Reading a minibinder's interface with ribosomal protein bL21

The surface covered here, on the bacterial large ribosomal subunit protein bL21, is a stretch of beta strands and adjoining loops. It mixes valines, leucines, an isoleucine and tyrosines with polar side chains and exposed backbone. An 88-residue helical minibinder lies across it, mainly using its first and second helices. All structures and outcomes below come from computation, and none has been measured.

Target sequence: MYAVAEIAGMQTQVSEGLRLRVPLLKGEAGAKVQFDKVLAIVDGADIRYGTPLLEGVSVEATIVLHGKGRKVICFKKKRRKGFVLKKGHRQNYTVLSVDKISA

Starting binder: SKIKKAFDILFKFGEENEKLNSLITKFIILIIKILKDKENAKENLKKLIEVAKEIIKEAKKSGKSPKKIEELKIALKIIIEYVEKKIQ

Folding the sequences together gives this model.
Amino acid sequence: MYAVAEIAGMQTQVSEGLRLRVPLLKGEAGAKVQFDKVLAIVDGADIRYGTPLLEGVSVEATIVLHGKGRKVICFKKKRRKGFVLKKGHRQNYTVLSVDKISA
Amino acid sequence: SKIKKAFDILFKFGEENEKLNSLITKFIILIIKILKDKENAKENLKKLIEVAKEIIKEAKKSGKSPKKIEELKIALKIIIEYVEKKIQ
Repeated sequence: MYAVAEIAGMQTQVSEGLRLRVPLLKGEAGAKVQFDKVLAIVDGADIRYGTPLLEGVSVEATIVLHGKGRKVICFKKKRRKGFVLKKGHRQNYTVLSVDKISA
Repeated sequence: SKIKKAFDILFKFGEENEKLNSLITKFIILIIKILKDKENAKENLKKLIEVAKEIIKEAKKSGKSPKKIEELKIALKIIIEYVEKKIQ
């Protein structure tokens, strides 16, 4: 059984037992969190979907850790006709462990 | 069933790679859109096929064996055909 849920503004697929990285959430490591914004459930051949969200469906997860994303250094180099510009950004994230999908 | 296996294969690819997770999520959301809005289904089906191509491209970049890539291609074809039947 698989779900498509909105977690911290990001739409992602989840299944029970999955570890995934999401945008930073509030809470301490070990804290339980629940996500009620579930767009679809795919269970075998059965696709259940909401308008736009399914009711009575939730995803329960546990915060494993918070982290900082790898910093990508911007290069200021001219190559051929222009600058090769690579944006450096650092995104804080939360690792979740999906405990249960209540459907 | 054949469609259940196809979805299982697809979602397993999404569990292994964050970029594949994102693309497969987009693929599923587009299926939902097609099933909900039959008037725009043909146009959205074209988009669905394009997302399937992106999924295969990303899976190849991730170093999956040719056998696994072929399995994924077959799974995506089965799912797209399933969606096409639902909108007829």

Each mutant is built on the template, meaning the best design so far, and compared with it. Edits always refer to the binder.

We begin in helix 2 with p.Ile31Phe, which is expected to hurt. The isoleucine only grazes the target's Ile47, and the ring does settle against it. However, binder Ile29 loses target Val4, and binder Tyr82 loses its hydrogen bond to the backbone of target Ala45. The added bulk may disturb the neighbouring fit.

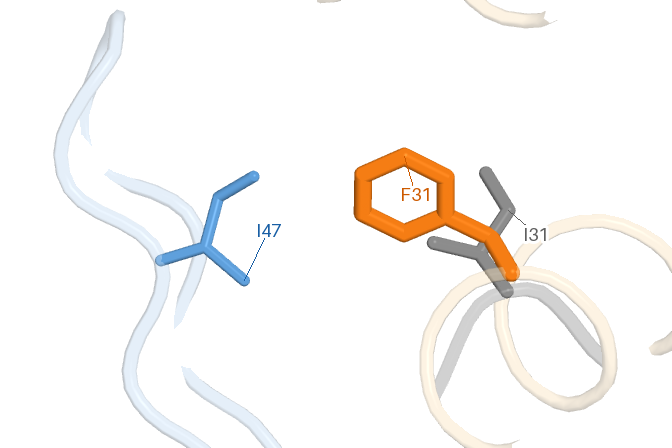
The p.Ile31Phe edit beside target Ile47, with the old side chain in gray, the new one in orange and target residues in blue. These views use one predicted model apiece and draw its polar contacts as dashes; the discussion ignores those that don't recur across predictions.

With p.Lys4Ala, in helix 1, the modelled interaction gets stronger. Both residues rest on the target's loop at Gly44, so the contacts alone don't explain the gain. Alanine favors helices and may fit this spot without having to immobilize a long, charged side chain. This mutant becomes the template.

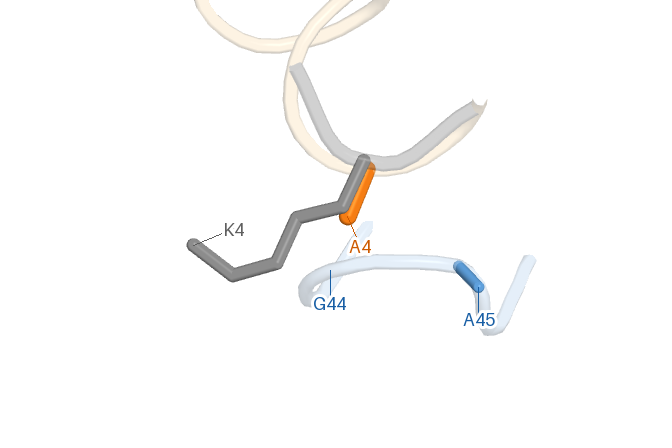
Position 4 with p.Lys4Ala, alongside target Gly44 and Ala45.

The helix 2 edit p.Glu18Phe scores below the template. The glutamate lies against the target's Arg21 and forms a salt bridge with it, whereas phenylalanine hardly reaches the arginine. Losing the charge pair is the likely cost.

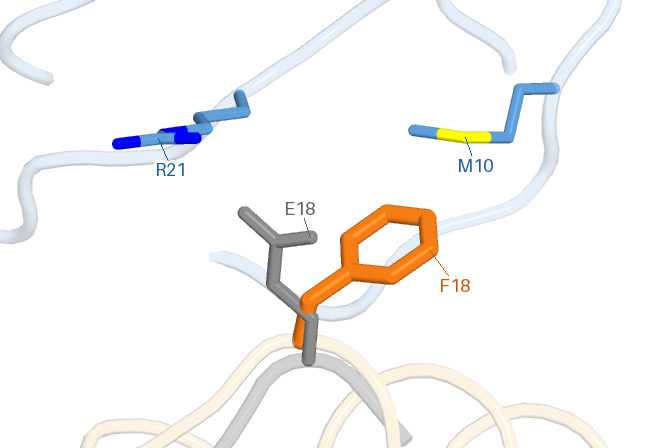
The p.Glu18Phe edit with target Met10 and Arg21.

Together, p.Asn21Arg and p.Leu35Gly, both in helix 2, are expected to help. Asn21 hydrogen bonds to target Thr12 and the backbone of Gln13. Arginine gives up those bonds but keeps packing on Gln13 and extends to target Leu18. Meanwhile, glycine at 35 loses most of leucine's contact with target Tyr49. This comparison cannot separate the two effects, and both edits enter the template.

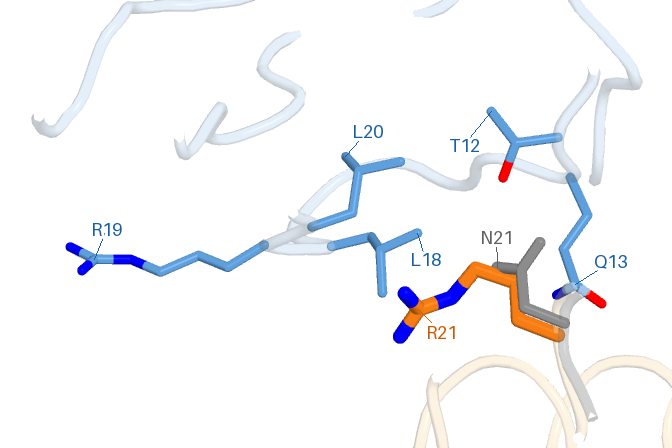
The p.Asn21Arg edit among target Thr12, Gln13, Leu18, Arg19 and Leu20.

The modelled interaction weakens with p.Glu18Val. The salt bridge to target Arg21 disappears, and the short valine finds no lasting contact. As with phenylalanine, a nonpolar side chain seems a poor replacement for an acid facing an arginine.

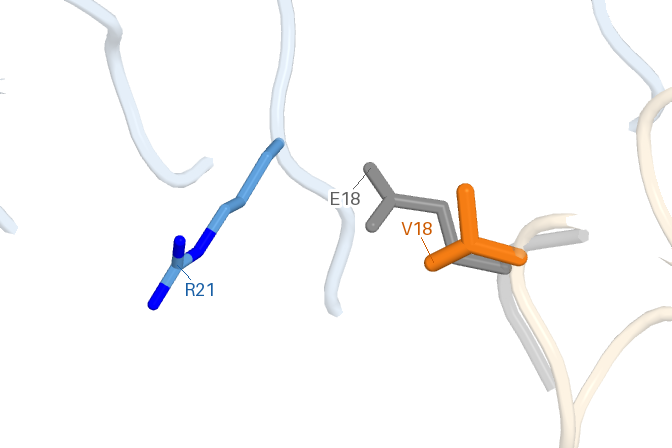
Binder position 18 with p.Glu18Val, opposite target Arg21.

Next comes p.Ala4Leu, which scores far below the template. Alanine sits on target Gly44 and Ala45, while leucine lies along Ala45, Asp46 and Ile47. Other contacts shuffle too: binder Ile3 leaves target Ala45, Ile29 leaves target Val4, and Ile32 trades target Ala40 for Leu39. Despite some new packing, the branched side chain appears to shift the binder into a poorer fit.

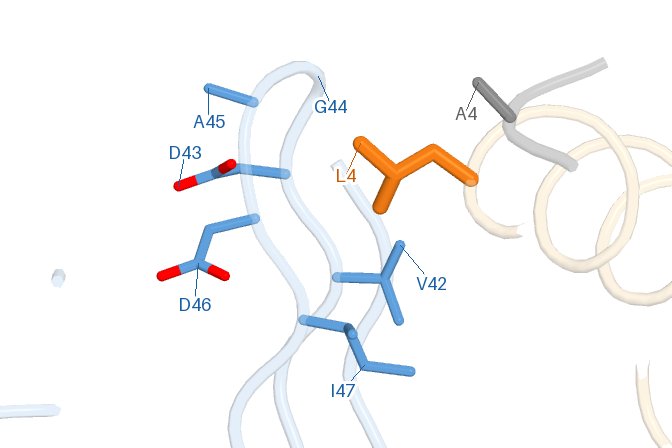
The p.Ala4Leu edit beside the target segment from Val42 to Ile47.

In helix 2, p.Thr25Val is expected to hurt badly. Threonine packs on target Gln11 and Thr12 and hydrogen bonds to the backbone of Gln13. Valine has almost the same shape and touches all these residues, but has no hydroxyl, so it probably leaves a polar backbone group covered without a partner. Binder Arg21 also loses target Leu18, and binder Ile29 loses target Val4.

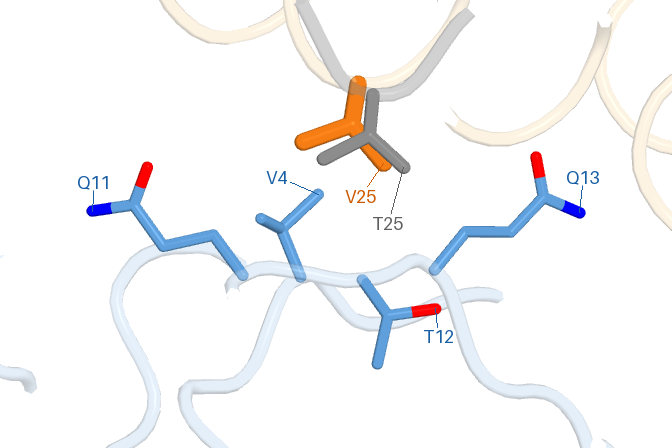
The p.Thr25Val edit with target Val4, Gln11, Thr12 and Gln13.

With p.Phe7Pro in helix 1, the modelled interaction gets much weaker. The ring covers target Val42 and Ile47, whereas proline touches Ala45 and Ile47. Binder Ile3 and Ala4 come off the target loop, and binder Asp8 moves onto Gly44. Proline cannot donate the backbone hydrogen bond a helix needs, so distortion probably compounds the loss of the ring.

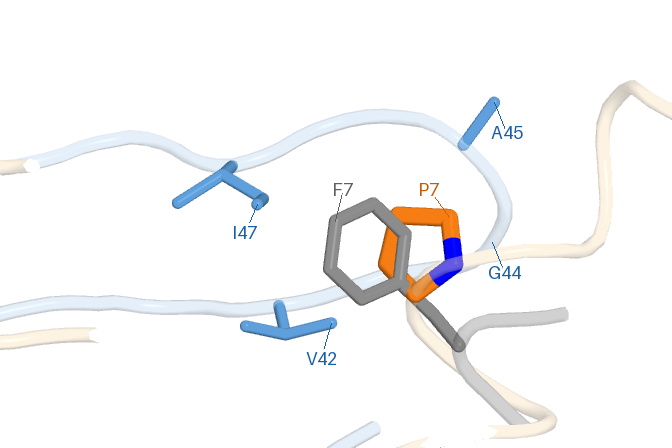
The p.Phe7Pro edit near target Val42, Gly44, Ala45 and Ile47.

The mutant carrying p.Thr25Tyr scores far below the template. It yields no reliable bound arrangement, so its contacts cannot be read. Tyrosine has a hydroxyl, but at the far end of a large ring, which is unlikely to fit where threonine nestles against target Gln11, Thr12 and Gln13.

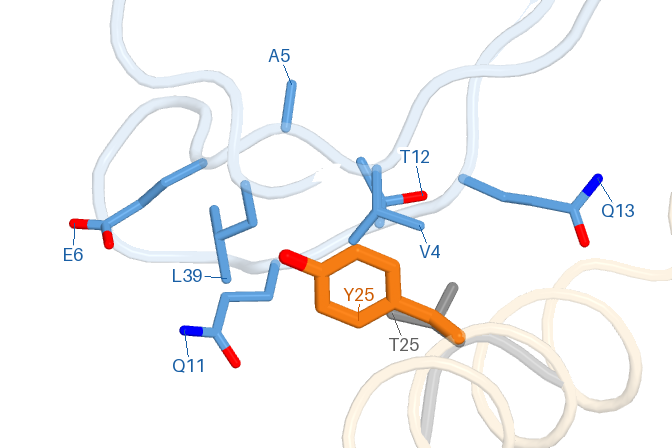
The p.Thr25Tyr variant laid onto the earlier design's pose, with target residues including Val4, Gln11, Thr12 and Gln13.

The edit p.Gly35Leu strengthens the modelled interaction and is carried forward. Glycine scarcely meets target Tyr49, while the restored leucine packs against it and should also steady the helix. Binder Ile29 gains target Leu39 and Tyr82 gains target Ile47, although binder Arg21 lets go of target Leu18. With leucine back, arginine at 21 is the only remaining part of the earlier double edit, which points to it as the source of that gain. Its contacts do not make clear why.

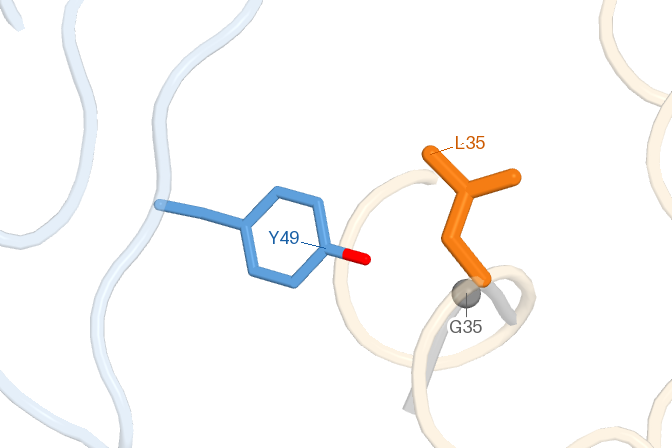
The p.Gly35Leu edit next to target Tyr49.

Pairing p.Glu15Asp in helix 1 with p.Glu18Lys in helix 2 is expected to hurt a great deal. Aspartate keeps glutamate's hydrogen bond to target Ser15 and its packing on Leu18, and adds a bond to Gln13. Binder Glu18 only brushes target Arg21 in this template, and lysine makes no stable contact. Repulsion between lysine and arginine is plausible, but the shorter acid at 15 could also contribute.

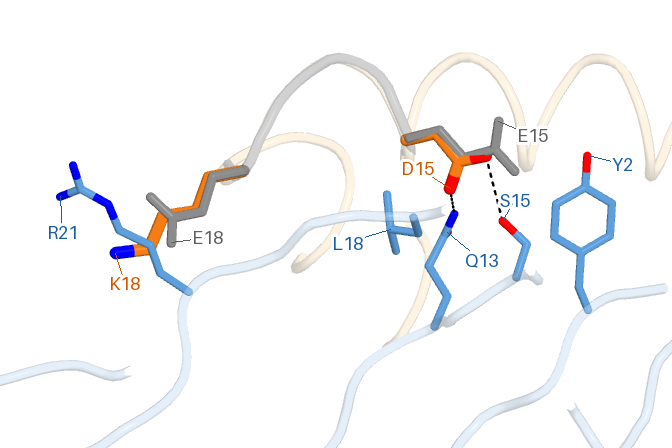
The p.Glu15Asp and p.Glu18Lys edits with target Tyr2, Gln13, Ser15, Leu18 and Arg21.

Two helix 1 edits, p.Ala4Gly and p.Asp8Leu, together leave the modelled interaction much weaker. Glycine nearly loses alanine's contact with target Gly44 and Ala45. Leucine replaces aspartate's hydrogen bond to target Tyr2 with packing on Tyr2 and Gly44, and binder Glu15 picks up a bond to that tyrosine. A looser helix, the changed polar pairing or both could be responsible.

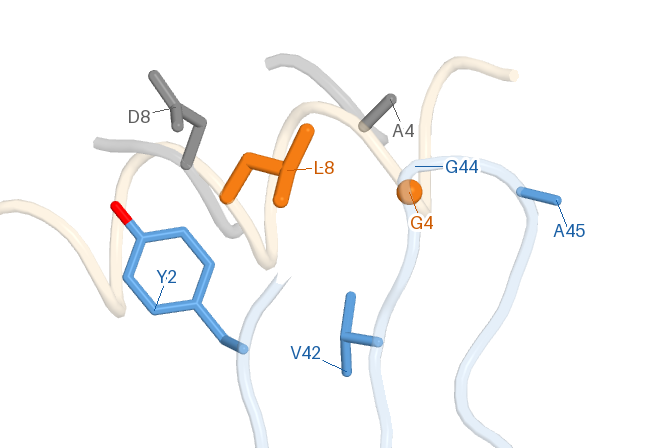
The p.Ala4Gly and p.Asp8Leu edits near target Tyr2, Val42, Gly44 and Ala45.

Over in helix 4, p.Tyr82Trp scores about level with the template, which stays in place. Tryptophan leans on target Ile47 just as tyrosine does, and the larger ring seems to add nothing useful.

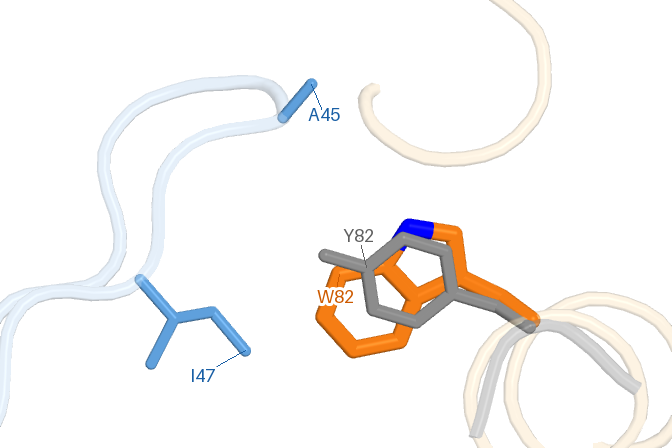
The p.Tyr82Trp edit beside target Ala45 and Ile47.

At the same position, p.Tyr82His is expected to make little difference and is not kept. Histidine has no persistent contact with the target, so tyrosine's packing on Ile47 is gone at little apparent cost. That contact is probably peripheral.

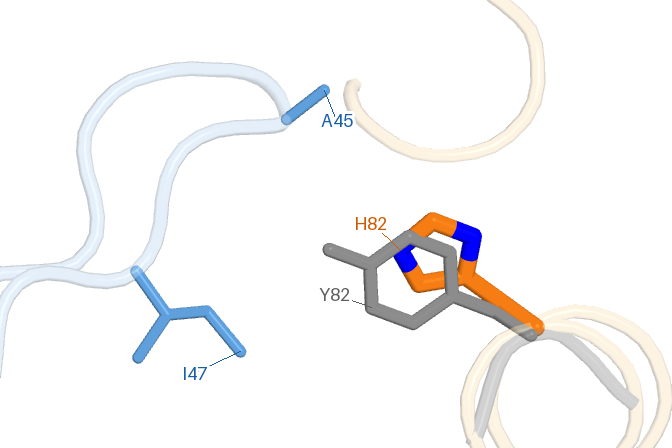
Position 82 with p.Tyr82His, alongside target Ala45 and Ile47.

Combining p.Phe7Met with the helix 2 edit p.Ile24Met scores well below the template, by a large margin. Methionine at 7 still meets target Val42 and Ile47, and position 24 only skims target Gln13 before and after. Elsewhere, binder Ala4, Ile29 and Tyr82 lose target Ala45, Leu39 and Ile47, respectively. A flexible chain may fill the hydrophobic patch less well than a ring, but neither edit is tested alone.

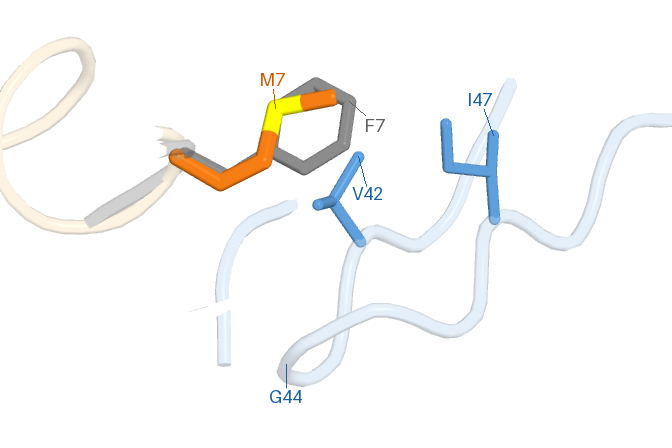
The p.Phe7Met edit facing target Val42, Gly44 and Ile47.

The modelled interaction gets weaker with p.Ala4Tyr. Tyrosine keeps alanine's contact with target Gly44 but not with Ala45. Binder Phe7 loses target Ile47, and binder Lys36 loses its hydrogen bond to the backbone of target Gly50, although Tyr82 gains one to target Asp46. Extra bulk by this loop again seems to unsettle the interface.

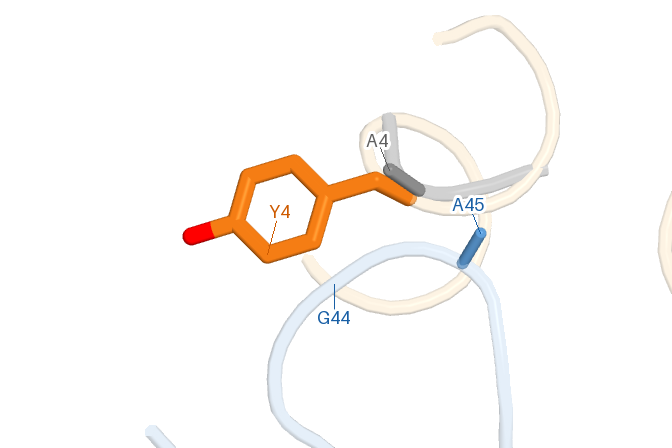
The p.Ala4Tyr edit at target Gly44 and Ala45.

A mutant with both p.Ala4Asn and p.Ile29Val is expected to hurt. Asparagine stays on target Gly44 and swaps packing on Ala45 for a hydrogen bond to its backbone. In helix 2, Ile29 reaches target Val4, Gln11 and Leu39, while the shorter valine just grazes Val4 and Gln11. Binder Phe7 also slides off target Val42. Lost packing may outweigh the new bond, though the blame cannot be divided between the edits.

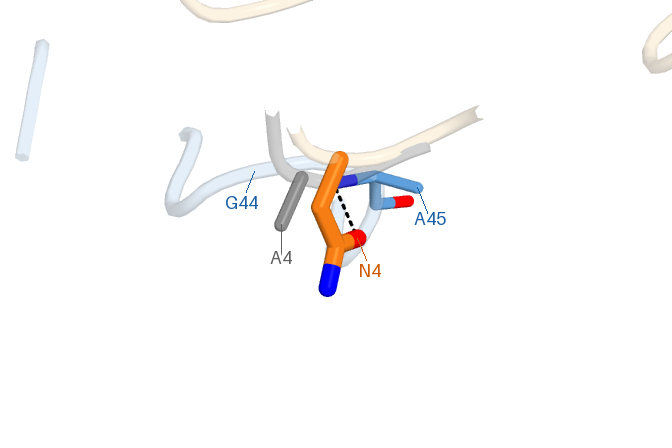
The p.Ala4Asn edit with target Gly44 and Ala45.

In helix 1, p.Phe11Leu scores below the template. Leucine retains phenylalanine's packing on target Tyr2, Gln13 and Val42, along with the hydrogen bond from the binder's backbone to Gln13. Target Tyr2 switches its hydrogen bond from binder Asp8 to Glu15, and binder Ile29 and Tyr82 shed some packing. The broad ring presumably fills this site better, even though leucine has the same partners.

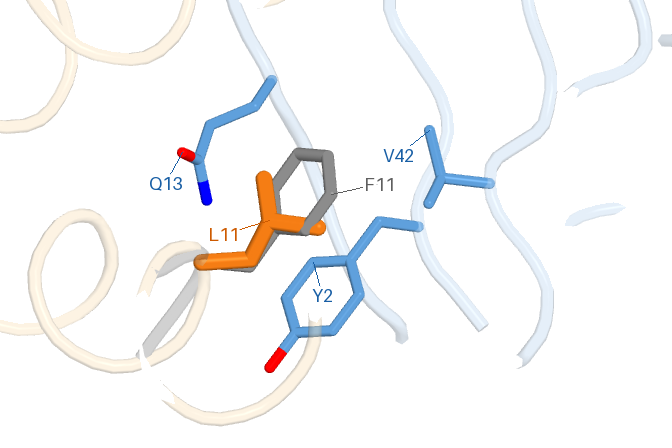
The p.Phe11Leu edit among target Tyr2, Gln13 and Val42.

The best design overall is the template left by p.Gly35Leu. It differs from the start only by p.Lys4Ala and p.Asn21Arg, yet scores far above it, and its interface is predicted with confidence.

Final binder: SKIAKAFDILFKFGEENEKLRSLITKFIILIIKILKDKENAKENLKKLIEVAKEIIKEAKKSGKSPKKIEELKIALKIIIEYVEKKIQ

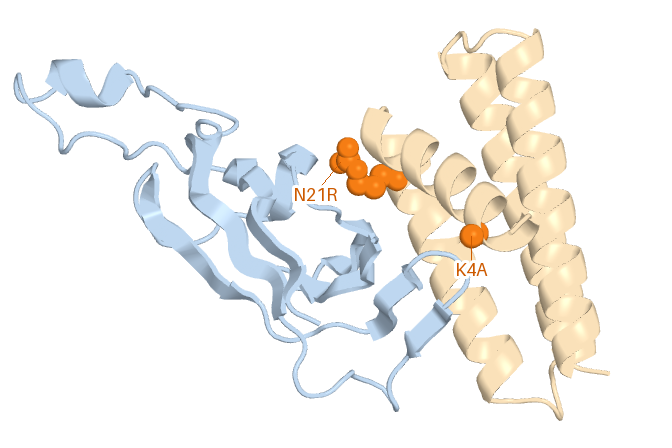
The final complex, with the target in pale blue, the binder in pale orange and side chains that differ from the start as orange spheres.

On helix 1, the predictions favor aromatic rings at binder positions 7 and 11, covering target Val42, Ile47, Tyr2 and Gln13. The evidence is cleaner at 11, since the edits at 7 involve a proline or a second change. Position 4 does best with alanine against the target's Gly44 and Ala45 loop, ahead of lysine, leucine and tyrosine. Binder Asp8 and Glu15 supply hydrogen bonds to target Tyr2 and Ser15, though neither is tested alone.

On helix 2, they favor a small side chain with a hydroxyl at 25, where threonine bonds to the backbone of target Gln13. They also favor arginine at 21 along that glutamine, and leucine at 35 on target Tyr49. Glutamate is preferred at 18, near target Arg21, even though the salt bridge is absent from the final model. Binder Ile28, Ile29 and Ile32 provide hydrophobic cover over target Val4, Leu39, Ala40 and Tyr49, while position 82 tolerates different rings.

The predictions argue against bulk at binder positions 4, 25 and 31, nonpolar residues at 18, and proline or glycine in the contacting helices. On this surface, a new contact often comes at the expense of an existing one, so each edit needs to be judged across the whole interface.